Nanobody design against a polyketide cyclase/dehydrase from Leptonema illini

Target sequence: MQLRFRTLIRGSIAEVWGAFEKIENLQRWQPALKSIRHIEGKPGQQGAISEVTYIEDGKEVVLRERIRYRQEGVAMDLEYTSPLVVSHIENRFLPAEGGTMWVVETDHRFRGLYWFLSLFMRSKIERRFREDLNRFKALVEKR

Starting nanobody: DVQLVESGGGLVQPGGSLRLSCAASESISGIQFLAWYRQGPGEQRELVAVINKNGRAAYADSVKGRFTISRDNAKNMVYLLMSNLRPEDTAVYYCNRVFGRPWGQGTQVTVSS

Co-folded model of the target and the binder:
């Protein structure tokens, strides 16, 4: 399942990137995020591994997050792994009129029977991403 | 898919200048983001410069103040003007859309005395 999102943020690339890489901000724009626990590598750097816990429909969902690629002020590529899914989330912070265009490409690969069920979940996943992206936009623009 | 063909690479001394060109097979006027990337030996491909359709540009920190990206929509061309070149700038340079595939052959830039 592949999804793409674009969000114009009224701020410089440096401001948007600075807010995006701050771990303290993650729960502010992702209300489903319960906790993050660092496991391995330098926190926030390429190769870092963390355990992330989300609350979905009242249930804990635990994922392993790996920073696959990081280019300061340009790109952050993340891999999320669980027994049910592998997700790749690729972020780019690009110049735009009046600010920064945050472009996000996602690829979600569900395993076994969950692959079949995922065909019916596209709209829910899209809506969740849009809501979170809009919260990040508001956070940077101080809404 | 638009085809993008890089050219203008070569051997240059440290402190020298070089202009890379990227010729598109189709109109680029509607393409939101066009970029130059580079890949050094044993390294991952990195974004060097990006330009939107309105001419706003951004650069990787390693090349700010030395490199200039431009686009000529009428000629379907993208350029990278590189100045004050350093050995660390040695790489194969690629032109593409952001998230674009496939990659072209690239053009080799070698900075050596």

The site lay mostly on the target's strands, where Leu94, Pro95, Met101 and Val103 formed a nonpolar patch near the charged Glu90, Arg92 and Glu105. Binder Phe33 (CDR1) and Val50, Arg56 and Ala58 (CDR2) gathered around target Pro95, while Val98 and Phe99 (CDR3) met target Arg92. Framework Gln44 and Leu47 hydrogen-bonded to target Gln46 and Gln71, respectively.

Numbering is sequential along each chain, not by an antibody scheme. All structures and binding effects here are computed estimates that only experiments could confirm. Each mutant was made from and compared with the parent sequence, the best design up to that point.

1. A58G with F99L was predicted to weaken binding greatly. Binder Ala58 had rested on target Pro95, and Phe99 on Glu90, Arg92, Val103 and Glu105. Both substitutions removed nonpolar surface, but the mutant had no reliable pose and their effects could not be separated.

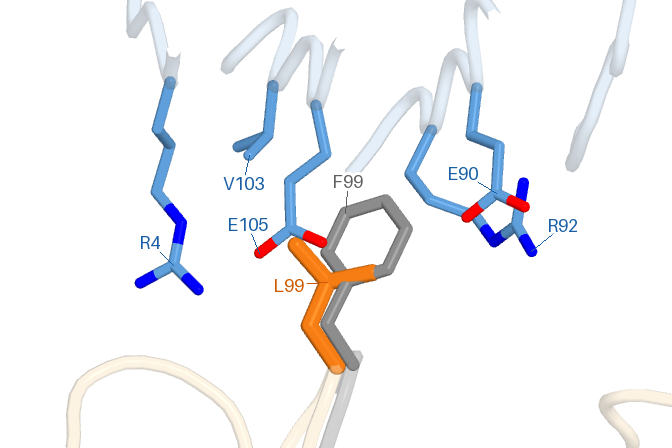
F99L overlaid on the earlier pose near target Glu90, Arg92, Val103 and Glu105, with the old side chain gray, the new one orange and target residues blue. In every panel, a dashed line is a polar contact in that particular model; some don't hold up in repeat predictions, and the text doesn't count them.

2. R56I sharply reduced predicted binding. Binder Arg56 had lain against target Pro95 and Ala96, and with isoleucine the complex could not be modelled confidently. A shorter, branched side chain may have fitted this edge of the site poorly.

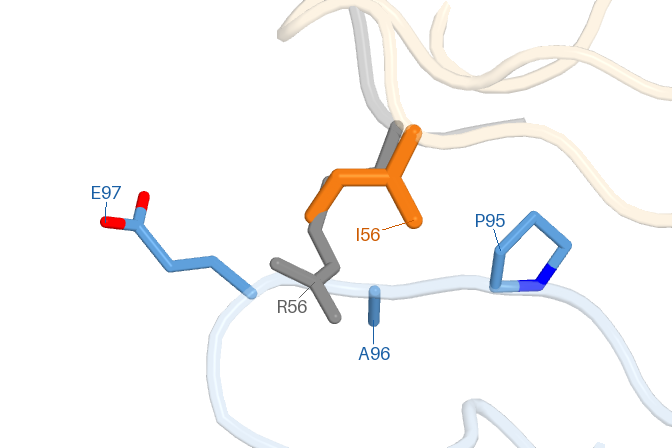
R56I beside target Pro95, Ala96 and Glu97.

3. The N54W, F99Y mutant was expected to be a much weaker binder. Binder Asn54 in CDR2 had only grazed target Glu97, whereas Phe99 was well engaged. Either the large indole or the added hydroxyl could have been hard to accommodate, and no dependable pose emerged to distinguish them.

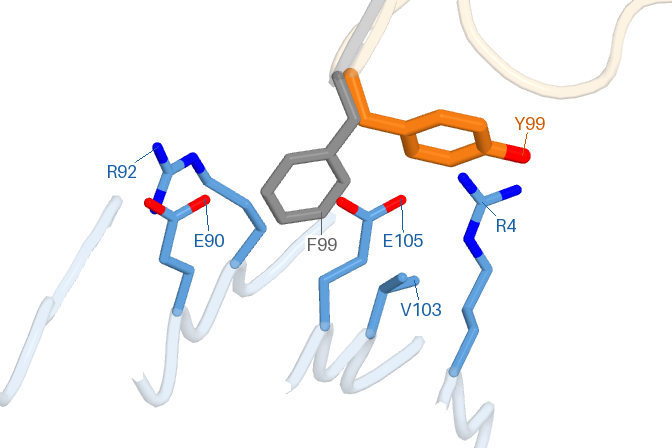
F99Y overlaid on the earlier pose near target Glu90, Arg92 and Glu105.

4. F33I was predicted to impair binding severely. The ring of binder Phe33 had covered target Leu94, Pro95 and Met101. Isoleucine kept the hydrophobicity but gave no convincing pose, suggesting that this binding arrangement relied on the ring's reach or flat shape.

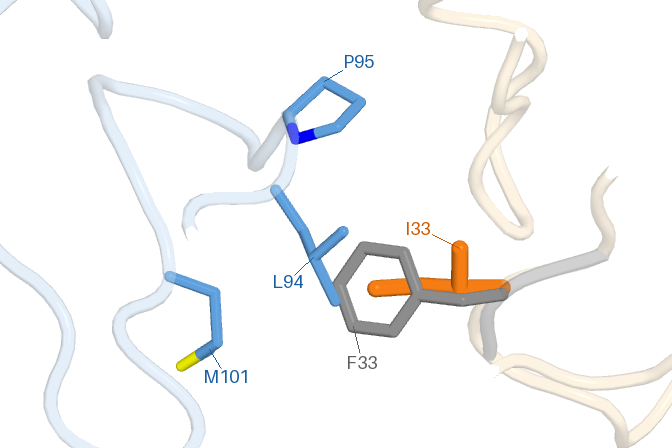
F33I overlaid on the earlier pose at target Leu94, Pro95 and Met101.

5. With F99W, predicted binding fell steeply and the nanobody's placement became uncertain. Binder Phe99 had fitted among target Glu90, Arg92, Val103 and Glu105, a space that may have been too tight for tryptophan.

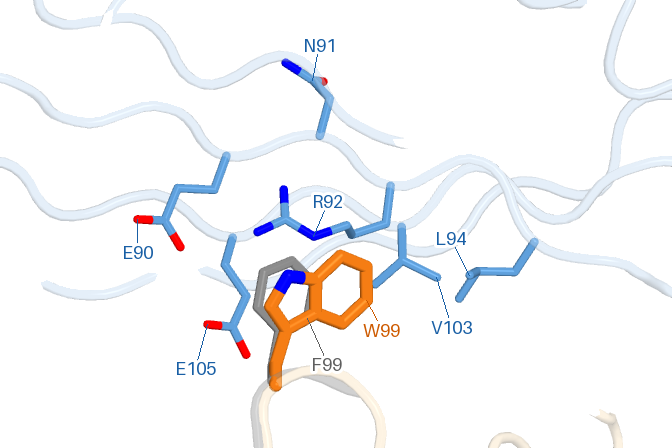
F99W overlaid on the earlier pose among target Glu90, Arg92, Val103 and Glu105.

6. F33Y with F99L was predicted to strengthen binding. Binder Tyr33 kept the packing on target Leu94, Pro95 and Met101 and added a hydrogen bond to the Pro95 backbone. Leu99 retained Glu90, Arg92 and Glu105 but lost Val103. The new bond was a plausible source of the gain, though neither substitution was tested alone. This mutant became the parent sequence.

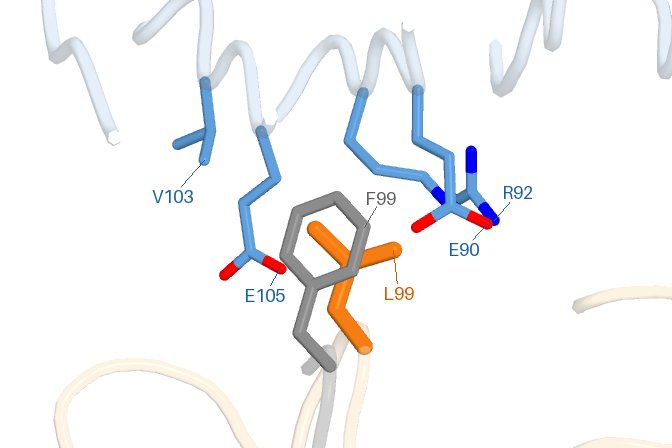
F99L with target Glu90, Arg92, Val103 and Glu105.

7. L99I was far inferior by the score. Binder Leu99 had packed against target Glu90, Arg92 and Glu105, but its isomer gave no trustworthy pose. Since their sizes match, branching next to the backbone was the likely difficulty.

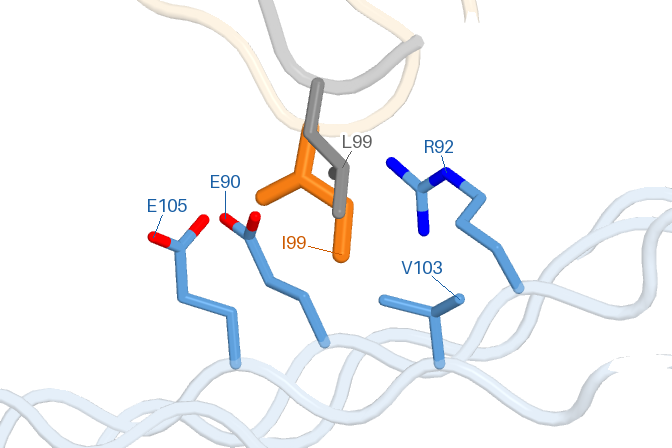
L99I near target Glu90, Arg92 and Glu105.

8. L99V was expected to produce a much weaker binder, again without a settled pose. Valine branches like isoleucine and is shorter than leucine, so it probably could not reproduce the packing of binder Leu99 on target Glu90, Arg92 and Glu105.

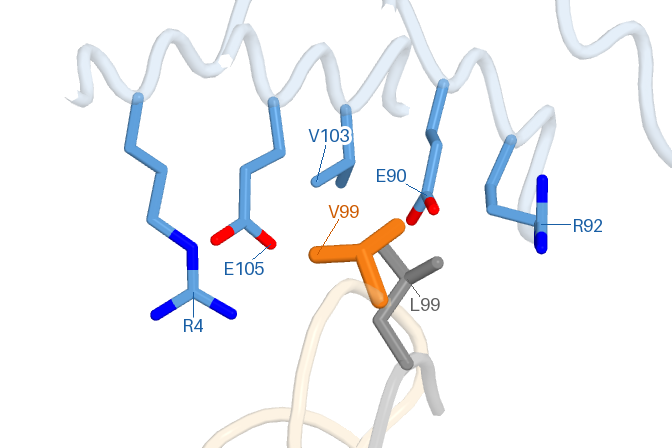
L99V near target Glu90, Arg92 and Glu105.

9. A58G alone improved predicted binding. Binder position 58 went from packing on target Pro95 to scarcely brushing it, while binder Gln32 in CDR1 gained a contact with target Arg6. Removing the methyl may have let the nanobody settle differently. Gly58 joined the parent sequence, which now held both substitutions of mutant 1 alongside Tyr33, showing how much their effect depended on context.

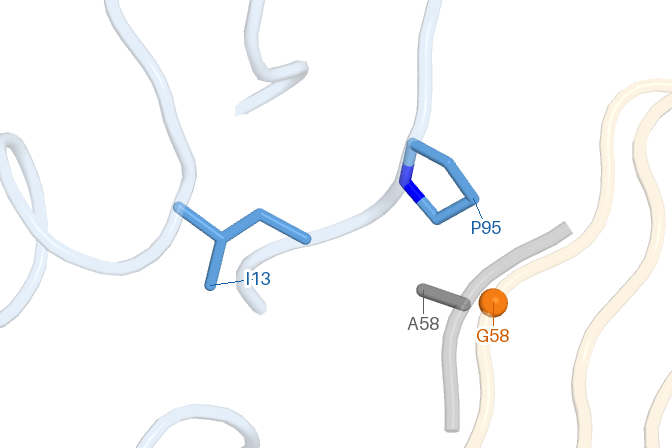
A58G beside target Ile13 and Pro95.

10. R56S with L99A was predicted to impair binding heavily. In the parent sequence, binder Arg56 packed along target Pro95, Ala96 and Glu97 and formed a salt bridge with Glu97, while Leu99 met Glu90, Arg92 and Glu105. Shortening both presumably removed support at two places, and no credible pose remained.

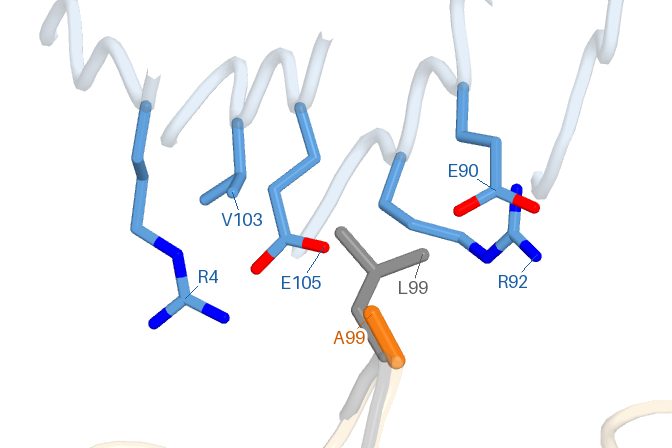
L99A overlaid on the earlier pose near target Glu90, Arg92 and Glu105.

11. The Q32E, R56Y mutant was expected to be a stronger binder and became the parent sequence. Binder Glu32 packed on target Arg6 as glutamine had, and Tyr56 kept the contacts with Pro95, Ala96 and Glu97. Target Glu97 lost both its salt bridge and a hydrogen bond from binder Asn52, so neither was indispensable. A negative charge near Arg6, a ring against Pro95, or both could have accounted for the gain.

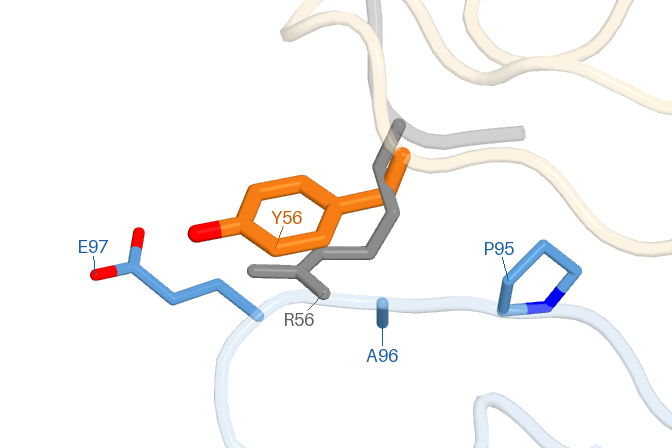
R56Y along target Pro95, Ala96 and Glu97.

12. Y33F with Y56A greatly reduced predicted binding and left the pose unresolved. Binder position 33 lost the hydroxyl that could bond to the target Pro95 backbone, and position 56 lost the ring that had covered Pro95, Ala96 and Glu97. Either loss might have been responsible.

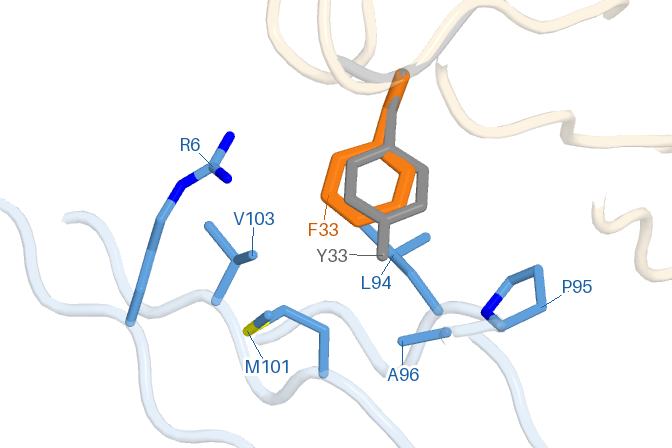
Y33F overlaid on the earlier pose near target Leu94, Pro95 and Met101.

13. G58Y was predicted to weaken binding. Binder Tyr58 packed on target Ile13 and Pro95, where glycine had made almost no contact. The added packing did not explain the decline, but together with mutant 9 it suggested that this position was best left without a side chain.

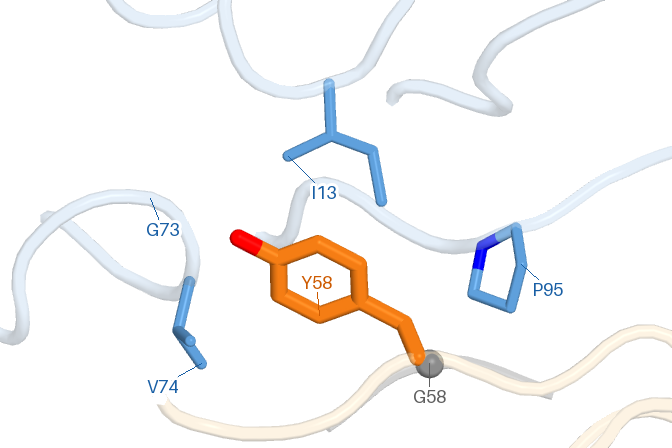
G58Y with target Ile13 and Pro95.

14. Predicted binding was much reduced for Y33R with N52E, which could not be placed confidently. Binder Tyr33 had covered the nonpolar patch and bonded to target Pro95, while Asn52 only skimmed Pro95 and Ala96. Arginine may have suited that patch poorly, and glutamate may have been repelled by target Glu97.

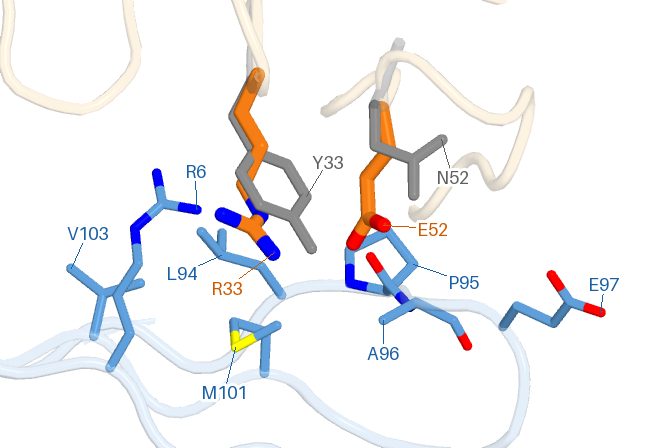
Y33R and N52E overlaid on the earlier pose near target Leu94, Pro95, Glu97 and Met101.

15. Y56K with G58E was inferior by the score. Binder Lys56 kept target Pro95 and Ala96 but no longer packed on Glu97, and Glu58 reached Ile13 and Pro95. Binder Asn52 and Asn54 gained hydrogen bonds to Glu97, with Asn54 also packing on it. Losing the ring or placing a charge against nonpolar residues may have outweighed those gains.

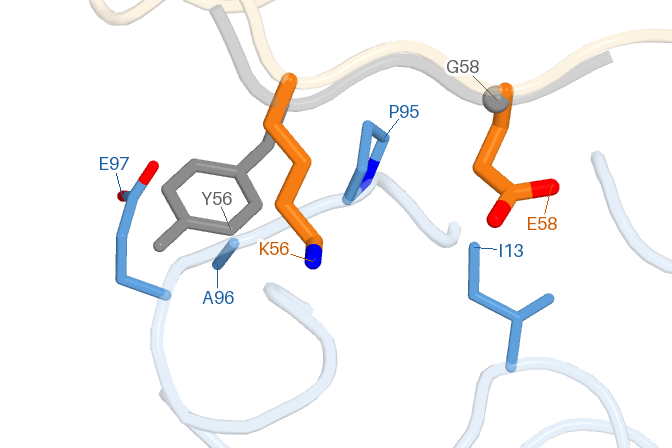
Y56K and G58E near target Ile13, Pro95, Ala96 and Glu97.

16. A57S with V98S was predicted to weaken binding substantially. Binder position 57 remained marginal to target Pro95. Val98 had packed on target Arg92 and Leu94, but Ser98 barely reached Arg92, and binder Leu99 lost its contact with Glu90. This pointed to the lost CDR3 packing, although V98S was not tested alone.

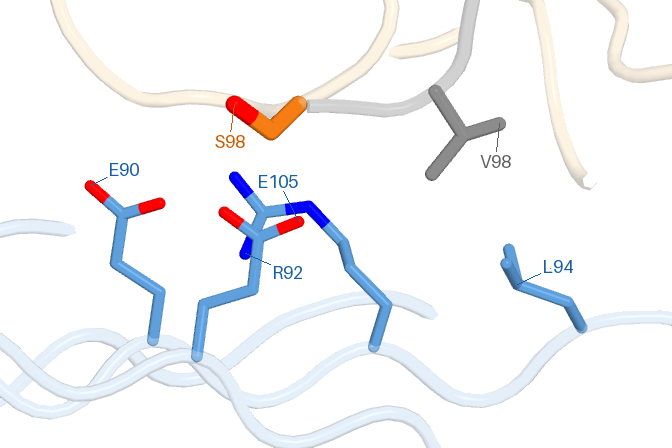
V98S near target Glu90, Arg92 and Leu94.

17. Y33I with V50L left predicted binding essentially unchanged, and the parent sequence was kept. The pose shifted: binder Ile33 traded target Pro95, its hydrogen bond and Met101 for Arg92 and Val103, and Leu50 traded Pro95 for Arg92. Both kept Leu94. Binder Glu32 gained a salt bridge to target Arg6 and packing on Arg4 and Val103, while Gln44 and Arg45 lost contacts with target Tyr69 and Tyr56 left Pro95. These exchanges apparently balanced, so isoleucine could be tolerated at position 33 in a different setting from mutant 4.

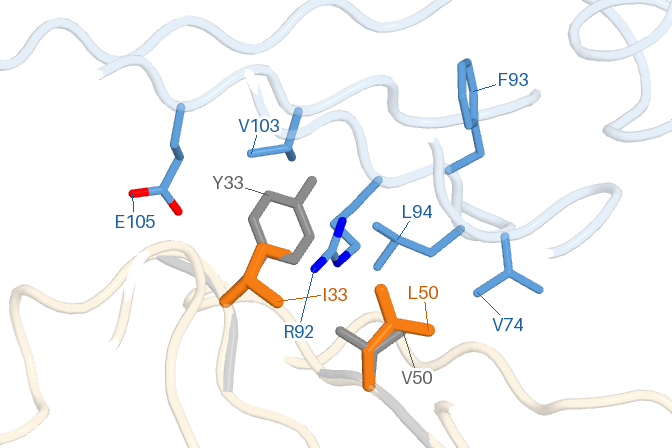
Y33I and V50L, with the old binder overlaid on the new pose, near target Arg92, Leu94 and Val103.

The best design was mutant 11, carrying Q32E, F33Y, R56Y, A58G and F99L. It had a confidently modelled interface and was expected to be a far stronger binder than the starting nanobody.

Final nanobody: DVQLVESGGGLVQPGGSLRLSCAASESISGIEYLAWYRQGPGEQRELVAVINKNGYAGYADSVKGRFTISRDNAKNMVYLLMSNLRPEDTAVYYCNRVLGRPWGQGTQVTVSS

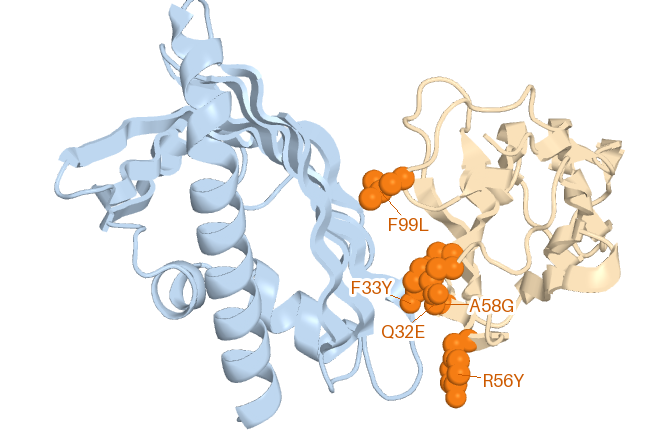
The final complex, with the target pale blue, the binder pale orange and side chains that differ from the start as orange spheres.

The predictions favored covering target Leu94 and Pro95 with binder Tyr33, whose ring packed while its hydroxyl could bond to the backbone, supported by Val50. Position 56 suited a long or broad side chain along target Pro95 to Glu97, with tyrosine in the best design, and position 58 suited glycine. Glu32 offered a complementary charge near target Arg6, though its separate contribution was unknown. Around target Arg92, the preference was for nonpolar Val98 and for leucine or phenylalanine at 99. Binder Gln44, Arg45 and Leu47, never varied, supplied hydrogen bonds to target Gln46, Tyr69 and Gln71, respectively.

The clearest substitutions to avoid, by prediction, were tryptophan, isoleucine or valine at 99, isoleucine at 56, tyrosine at 58 and isoleucine alone in place of Phe33. Small residues at 56, 98 or 99 and charges at 33, 52 or 58 also fared poorly, but were tested only in pairs. Overall, the modelled site favored a close fit in shape over simply adding contacts.